Side-chain changes in an antibody Fv against an Anaerospora phage-related protein

The target was a phage-related protein from Anaerospora, or possibly one domain of it: MIIETFIWNYKGECEKGTEFANRVIQFESSKKQIQKIAMTPQVQWKFQLAGLNEDRLELEAFFDRHYGNADAFYWTDPDGVQQTVRFAQNKLPITLIRELHDPIGYKAEIILEKVV

The starting Fv, with heavy (H:) and light (L:) chains each numbered sequentially, was: VH: QVELVQSGAEVKKPGESLKISCKGSGYIFTKYTVGWVRQAPGKGLEWMGIIYVKRDEIRYSPSFQGQVTISADKSISTAYLQWSSLKASDTAMYYCATKRTGNTYFEYWGQGTLVTVSS VL: DIALTQPASVSGSPGQSITISCTGTSSNIGALDFVSWYQQHPGKAPKLMIYDVSNRASGVSNRFSGSKSGNTASLTISGLQAEDEADYYCSSYDFSGRMFVFGGGTKLTVL

Co-folded model of the target and the binder:
């Protein structure tokens, strides 16, 4: 099976989030304990796409063929590193830009999560 | 490496037909849009039209609608620009350029095809 | 058809900075950040320099920068060098005509 590559370039900034799954235990004496849950962090990238209607159709097809947030694909991050990622959400929120009745462009918010 | 190679220079007479080509290599042709650009001698660049290769969807600039035909052959990664009846005013350099799906800029350009139409 | 407006020519001395303007409308430059800049030396194909208003294409010197305000985009070349002498074209997508458009081109002369 050929793993596809996400080819859309984001617009503006790309937000990178790194999170460890730690658990906080708070005691009555204002003391607390931090429990490490996972060995590696969760990494996500959030960015915006904006483009033409024809590019939107292919983006939707890409999301559909990867079954939303199920299947992994390659993506080059802002540091130039090829990552293996999946969509972080099982939905693809797209705002259509229309002239009269015709969609002519789109905006989308994309969140990718690193596959560990 | 991504490369666009255009067919060679053409010398034609008014009224003749012509089809020039732009062959892509080093990338997946169906993930790109091919645009055609005219540059008349000593003049600026003009977009003629684009073809969204995967969907075989063609958009012409208003000035060129009905004046040329844009097409592509996916099996040989080649786009075409075609005239049914050339005019002297079609004398120009013609470039093909390509953009990746999702981009709004044309990153790779062919070397150009000079078309000369004279009596 | 729709064309973006650029000055016909601009000149500067080596080491100086120059700015080339590109003015369109709310249906193209003023709509979304779809502005690109192309450099063309005599007898050569155009070369992409800047895309999406301000991003440099691969291999393009950091002396080249782009910006946009309202319906006007700008290309700035700092530390001007003889090799920068060329024609420069801006381009955008016009949503009303549903087609890419060029500016008229600007000839940069390095004195």
């Amino acid at each position: 099976m050929i793993i596809e590559t996400f080819i859309w370039n984001y617009k503006g900034e790309c937000e990178k989030g790194t999170e460890f799954a730690n658990r906080v235990i708070q005691f009555e004496s204002s003391k607390k304990q931090i429990q490490k849950i996972a060995m590696t962090p969760q990494v996500q990238w959030k960015f915006q796409l904006a483009g033409l209607n024809e590019d939107r159709l292919e983006l939707e097809a890409f999301f559909d063929r990867h079954y939303g947030n199920a299947d992994a694909f390659y993506w080059t991050d802002p540091d130039g590193v090829q990552q293996t990622v999946r969509f972080a959400q099982n939905k693809l929120p797209i705002t259509l830009i229309r002239e009269l009745h015709d969609p002519i462009g789109y905006k989308a918010e994309i969140i990718l999560e690193k596959v560990v | 490496q991504v490369e666009l190679v255009q067919s060679g220079a053409e010398v034609k007479k008014p009224g003749e037909s012509l089809k020039i080509s732009c062959k892509g290599s080093g990338y997946i042709f169906t993930k790109y849009t091919v645009g055609w650009v005219r540059q008349a001698p000593g003049k600026g660049l003009e977009w003629m039209g684009i073809i969204y290769v995967k969907r075989d969807e063609i958009r012409y600039s208003p000035s060129f609608q009905g004046q040329v035909t844009i097409s592509a052959d996916k099996s040989i990664s080649t786009a075409y620009l075609q005239w049914s009846s050339l005019k002297a005013s079609d004398t120009a350099m013609y470039y093909c350029a390509t953009k990746r799906t999702g981009n709004t800029y044309f990153e790779y350009w062919g070397q150009g095809t000079l078309v000369t139409v004279s009596s | 058809d729709i064309a973006l407006t650029q000055p016909a020519s601009v000149s500067g001395s080596p080491g100086q900075s120059i700015t080339i303007s590109c003015t369109g409308t709310s249906s193209n430059i003023g709509a979304l950040d779809f502005v690109s800049w192309y450099q063309q030396h005599p007898g050569k194909a155009p070369k992409l320099m800047i895309y999406d208003v301000s991003n440099r294409a691969s291999g393009v010197s950091n002396r080249f920068s782009g910006s946009k305000s309202g319906n006007t985009a700008s290309l700035t070349i700092s530390g001007l060098q003889a090799e920068d002498e060329a024609d420069y074209y801006c381009s955008s997508y016009d949503f009303s005509g549903r087609m890419f458009v060029f500016g008229g081109g600007t000839k940069l002369t390095v004195l």

All structures and binding outcomes here were computed, and none was measured.

Engineered into the starting Fv, H:R100E and L:L32F loosened predicted binding. H:Arg100 in CDR-H3 had rested against target Ile7, while L:Leu32 in CDR-L1 had grazed target Ile97 and Lys107. The design could not be placed reliably, so contacts did not explain the loss.

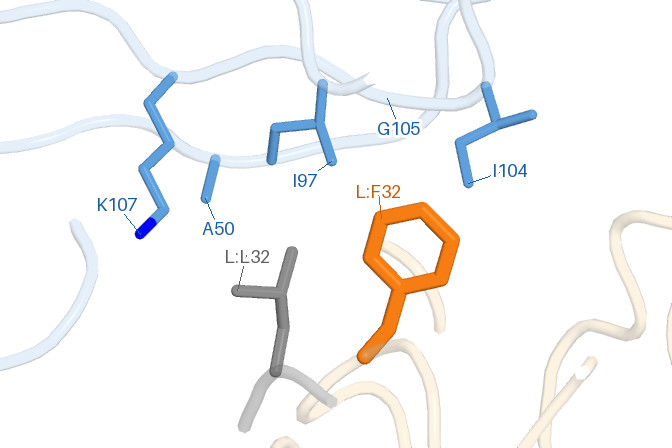
L:L32F is shown near target Ile97 and Lys107, with the old side chain gray, the new one orange and target residues blue. These views use one predicted model apiece and draw its polar contacts as dashes; the description keeps to bonds found in a majority of the models.

With H:N103D and L:F34A, predicted affinity fell. H:Asn103 had hydrogen-bonded to target Asn9, and L:Phe34 had covered target Ala50, Gly51 and Leu52. Alanine probably left that patch exposed, but no dependable structure emerged to show it.

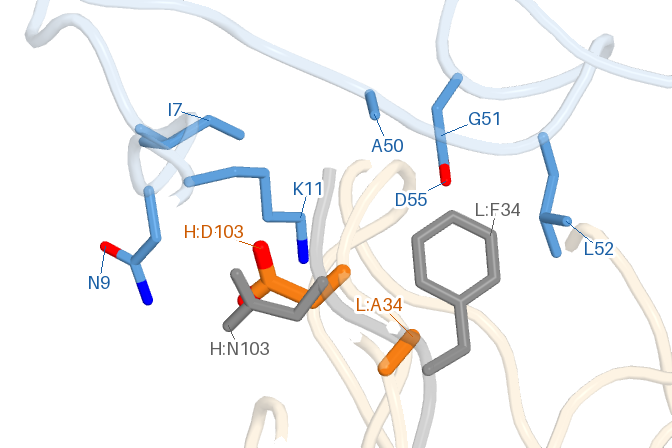
L:F34A and H:N103D are overlaid on the earlier pose, beside target Asn9, Ala50, Gly51 and Leu52.

Scoring of H:T101I with L:F95L placed the design about level with the running best in predicted binding. H:Ile101 kept threonine's contacts with target Asp55 and Glu58 but lost Ile7 and Trp8. In CDR-L3, L:Phe95 had lain against target Leu52 and Ile104, whereas leucine only brushed Ile97, Glu99 and Ile104. The thinner packing cost surprisingly little, but the starting Fv remained the running best.

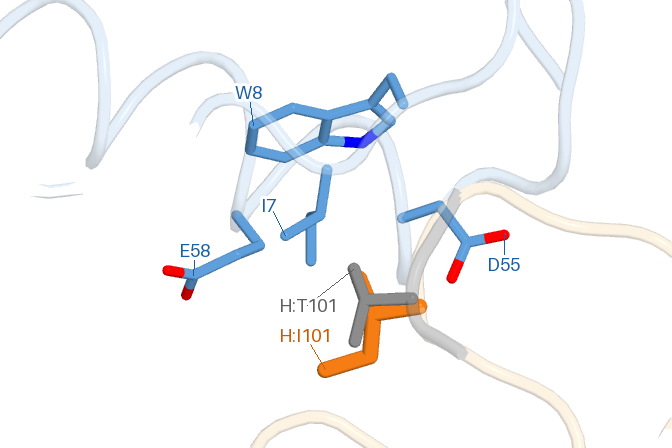
H:T101I is shown with target Ile7, Trp8, Asp55 and Glu58.

H:Y52F with H:G102T yielded a binder predicted to grip more firmly, and it became the running best. In CDR-H2, H:Tyr52 had touched only target Glu54, while phenylalanine also reached Leu52 and Asp55, perhaps seating better without the hydroxyl. H:Thr102 traded glycine's backbone hydrogen bond to target Asp55 for packing against Ile7 and Trp8. Either mutation could have supplied the gain.

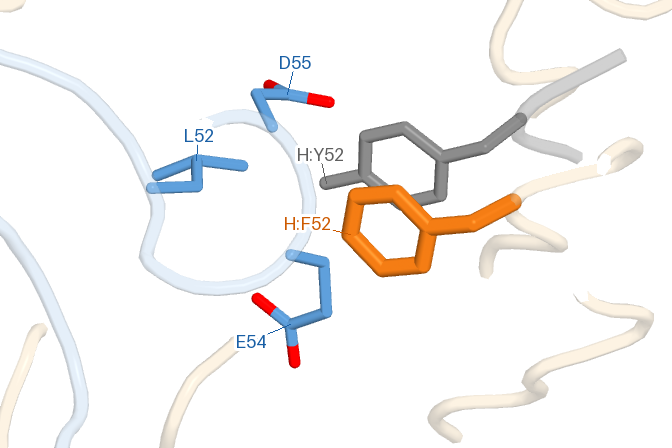
H:Y52F is shown with target Leu52, Glu54 and Asp55.

Introduced into this new running best, L:F95Y and L:R98N weakened modelled binding. Both positions still touched target Ile104, but neutral asparagine could not keep arginine's salt bridge to target Asp102, a plausible source of the loss.

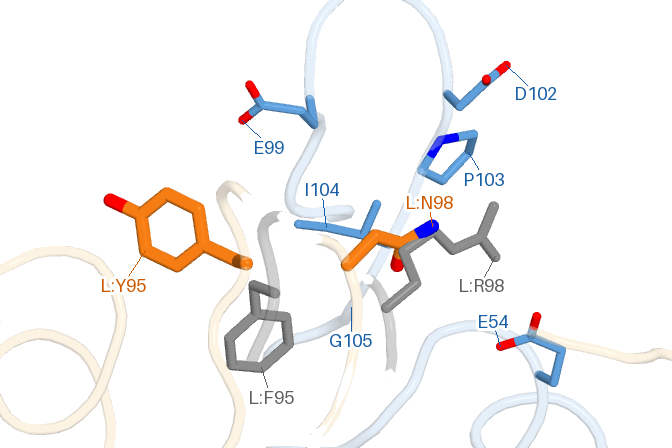
L:F95Y and L:R98N are shown near target Asp102 and Ile104.

With H:Y105H and L:F100L, expected affinity fell sharply. H:Tyr105 had hydrogen-bonded to target Asn9, and L:Phe100 had leaned on target Leu52. The smaller replacements may have fallen short of these partners, although the modelled complex was too uncertain to tell.

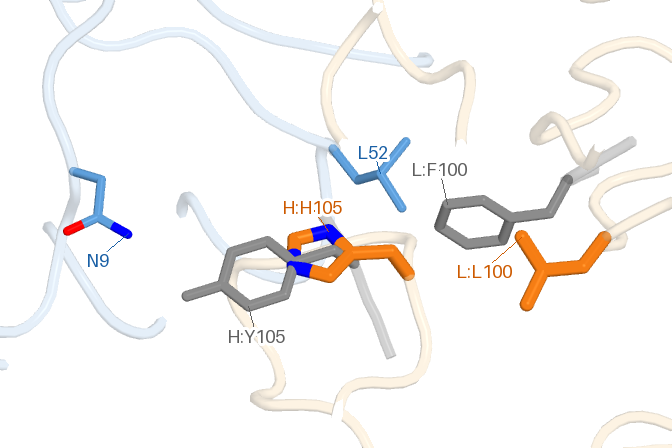
H:Y105H and L:F100L are shown with target Asn9 and Leu52.

The prediction for H:F52Y with H:T101P put the design far below the running best. H:Phe52 had contacted target Leu52, Glu54 and Asp55, and H:Thr101 had also touched Asp55. Proline restricts the backbone and may have distorted CDR-H3, but there was no trustworthy pose, and the restored hydroxyl could have contributed.

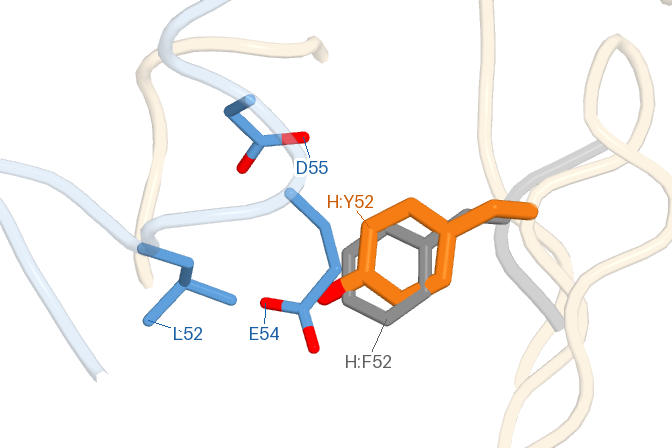
H:F52Y is overlaid on the earlier pose, beside target Leu52, Glu54 and Asp55.

L:Y51I with L:F95M gave a binder expected to hold the target less firmly. The framework residue L:Tyr51 had grazed target Asn9, whereas isoleucine found no lasting partner. Methionine kept phenylalanine's contact with target Ile104. These small differences did not clearly explain the decline.

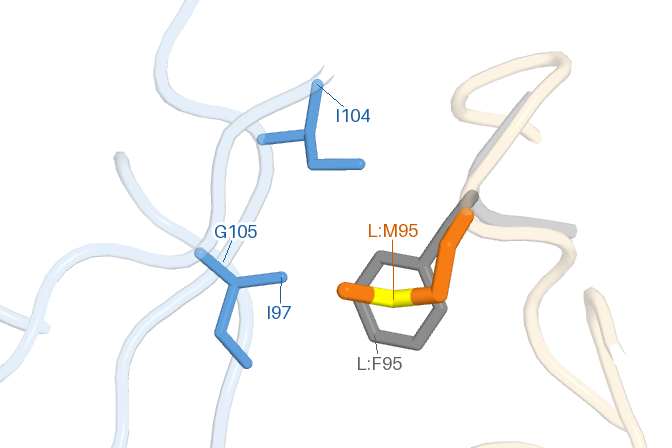
L:F95M is shown with target Ile97, Ile104 and Gly105.

Built into the running best, H:F52Y and L:F34T greatly loosened predicted binding. H:Tyr52 hydrogen-bonded to target Asp55 but no longer reached Leu52. L:Phe34 had spanned target Lys11, Ala50, Gly51 and Leu52, while threonine scarcely reached Leu52. L:Arg98 also lost target Asp102 and Ile104. The new hydrogen bond apparently could not repay these losses.

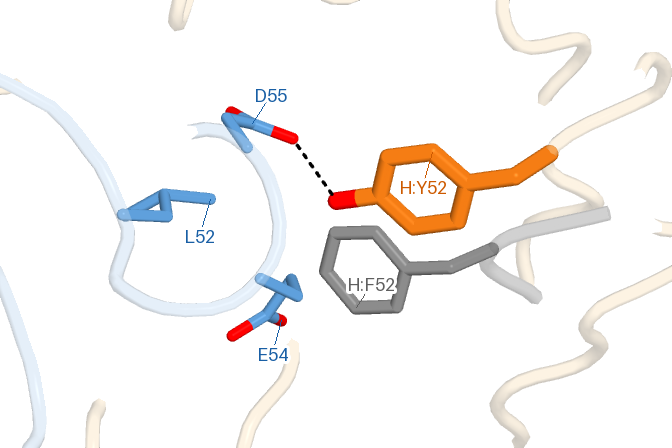
H:F52Y is shown beside target Leu52, Glu54 and Asp55.

With H:K31D and H:T102G, computed affinity rose, and both mutations were carried forward. In CDR-H1, H:Lys31 had sat near the similarly charged target Arg65, whereas aspartate lay against Ile7, possibly relieving repulsion. The restored H:Gly102 gave up target Ile7 and Trp8 and regained its backbone hydrogen bond to Asp55. Meanwhile, H:Lys54 gained a salt bridge to target Glu4, though it also approached Arg65.

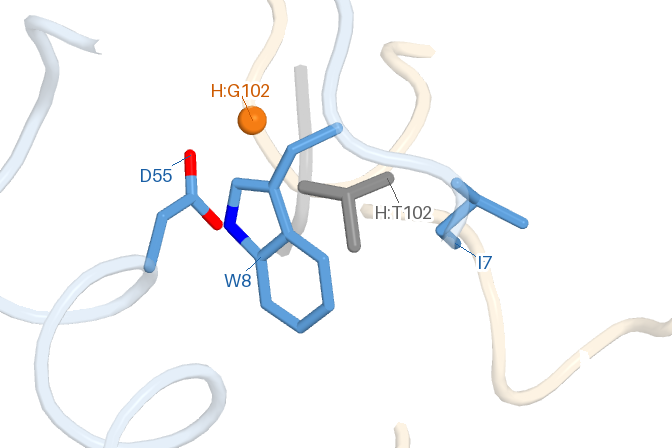
H:T102G is shown with target Ile7, Trp8 and Asp55.

Scoring placed H:R55E with L:R98K far below the running best in predicted binding. H:Arg55 had rested on target Leu57 and formed a salt bridge with Glu58, while glutamate set a negative charge beside that same acid. L:Lys98, although still positive, held neither of arginine's target partners, Asp102 and Ile104. Losing salt bridges on both chains probably drove the drop.

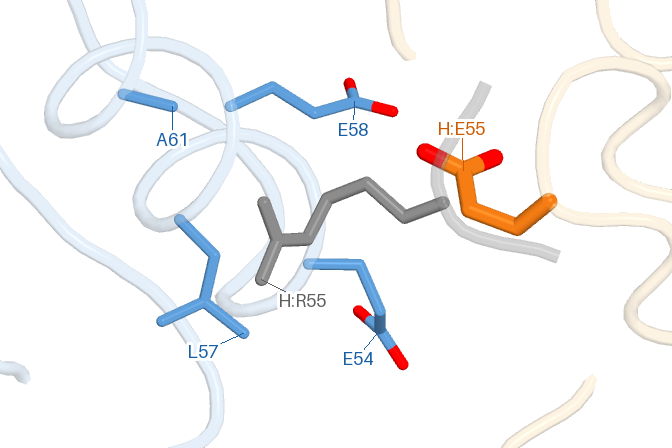
H:R55E is shown near target Leu57 and Glu58.

L:F95L with L:R98F yielded a binder with a weaker modelled grip. L:Leu95 touched target Ile97 instead of Ile104, and L:Phe98 made no stable contact, abandoning target Asp102 and Ile104. Since L:F95L had been tolerated in another pairing, the missing arginine was the likelier cause.

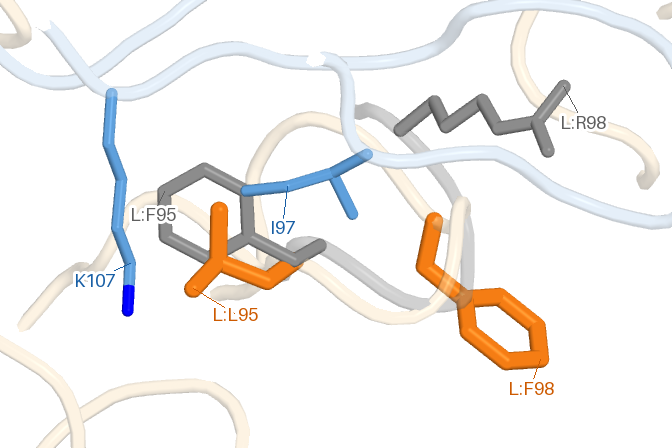
L:F95L and L:R98F are shown near target Ile97 and Lys107, with the old binder overlaid on the new pose.

Engineered into the running best, H:T33D and H:E57I tightened predicted binding, and both were kept. H:Glu57 had pressed against target Glu54, acid against acid, and isoleucine preserved the packing without the charge. H:Thr33 had lacked a steady partner, while aspartate sat near the negative target Asp55. Relief at H:Ile57 may have outweighed that new repulsion, but neither mutation was tried alone.

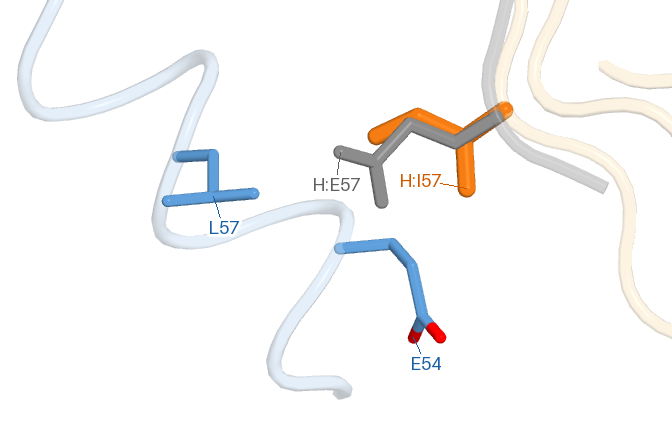
H:E57I is shown with target Glu54 and Leu57.

With H:R55V and H:T101W, predicted affinity dropped steeply. H:Val55 only skimmed target Glu54, Leu57 and Glu58, losing arginine's salt bridge, and H:Lys54 lost its bridges to target Glu4 and Glu58. H:Trp101 kept threonine's contacts with target Ile7 and Trp8 and added Glu58, which seemingly could not replace the charge pairing.

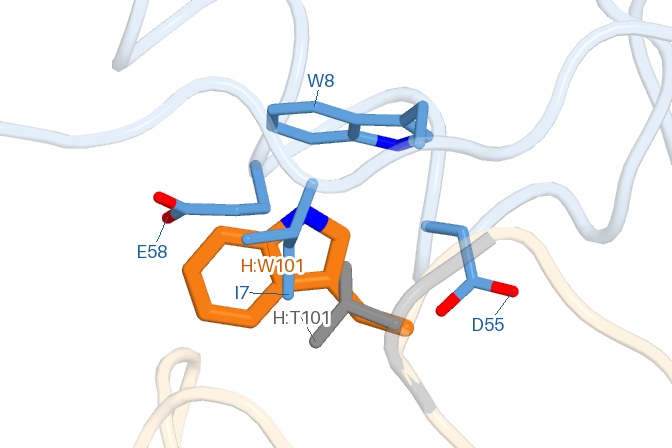
H:T101W is shown with target Ile7, Trp8, Asp55 and Glu58.

In computed binding, H:T101V with L:F34I stood roughly level with the running best, which was retained. H:Val101 kept target Trp8 and exchanged Ile7 for Glu58. L:Ile34 lost the ring's packing on target Ala50 and Gly51 and merely brushed Leu52, while L:Phe95 gained target Gly105. The contacts left it unclear why this balanced out.

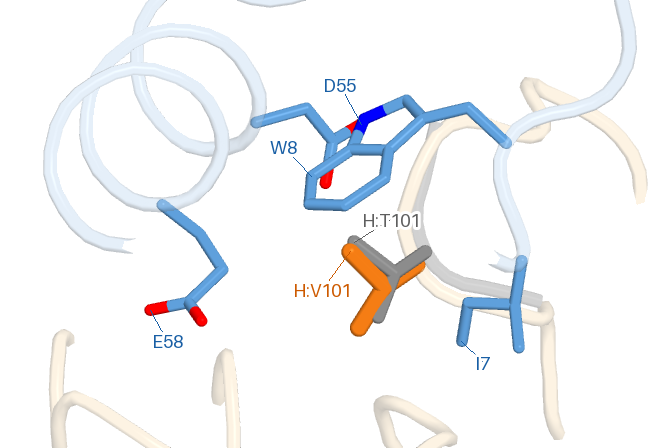
H:T101V is shown with target Ile7, Trp8, Asp55 and Glu58.

H:D33N with H:R55W produced a binder predicted to grip less firmly. H:Asn33 replaced the like-charge approach to target Asp55 with a hydrogen bond. H:Trp55 covered target Leu57, Glu58 and Ala61 but lacked arginine's salt bridge to Glu58, and H:Lys54 lost target Glu4. Again, charge pairing appeared to matter more than added packing.

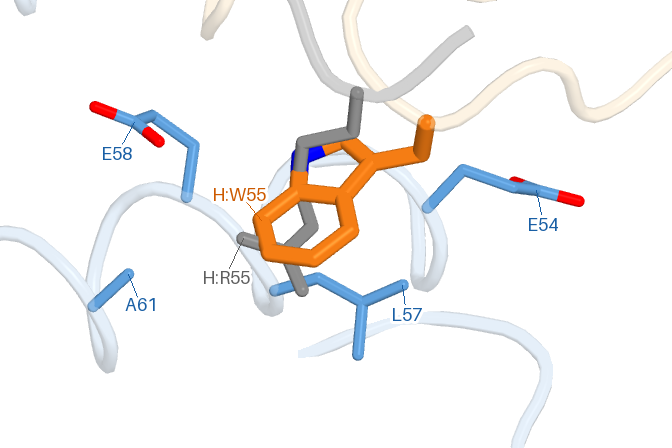
H:R55W is shown near target Leu57, Glu58 and Ala61.

The best design overall carried H:K31D, H:T33D, H:Y52F and H:E57I, and was predicted to bind far better than the start: VH: QVELVQSGAEVKKPGESLKISCKGSGYIFTDYDVGWVRQAPGKGLEWMGIIFVKRDIIRYSPSFQGQVTISADKSISTAYLQWSSLKASDTAMYYCATKRTGNTYFEYWGQGTLVTVSS VL: DIALTQPASVSGSPGQSITISCTGTSSNIGALDFVSWYQQHPGKAPKLMIYDVSNRASGVSNRFSGSKSGNTASLTISGLQAEDEADYYCSSYDFSGRMFVFGGGTKLTVL

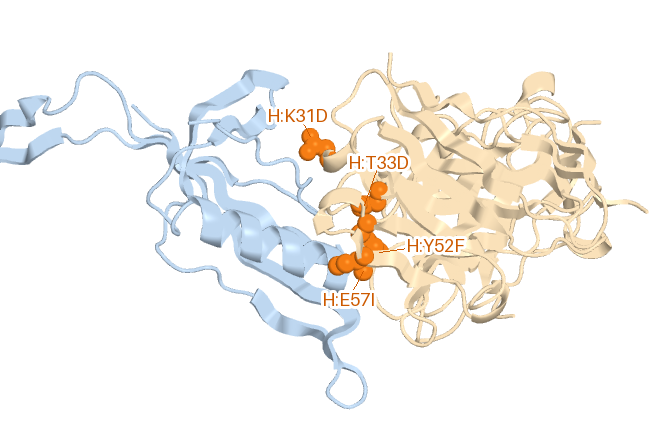
The final complex is shown with the target pale blue, the binder pale orange and side chains differing from the start as orange spheres.

Because mutations came in pairs, preferences at single positions remained inferences. The predictions favored positive side chains facing the target's acids: H:Lys54 at Glu4 and Glu58, H:Arg55 at Glu58, and L:Arg98 at Asp102. The unvaried H:Arg59 and H:Lys99 likewise paired with target Glu54 and Asp55, while L:Asp52 met target Lys11. Nonpolar H:Phe52 and H:Ile57 were favored beside target Glu54, and the rings of L:Phe34, L:Tyr93, L:Phe95 and L:Phe100 covered target Ala50 to Leu52 and Ile104. In CDR-H3, H:Arg100, H:Asn103 and H:Tyr105 hydrogen-bonded to target Asn9, as the H:Gly102 backbone did to Asp55.

The predictions tolerated valine or isoleucine in place of H:Thr101, and isoleucine in place of L:Phe34. They disfavored designs that replaced H:Arg55 or L:Arg98, altered the partners of target Asn9, shrank L:Phe34 to alanine or threonine, or exchanged H:Thr101 for proline or tryptophan.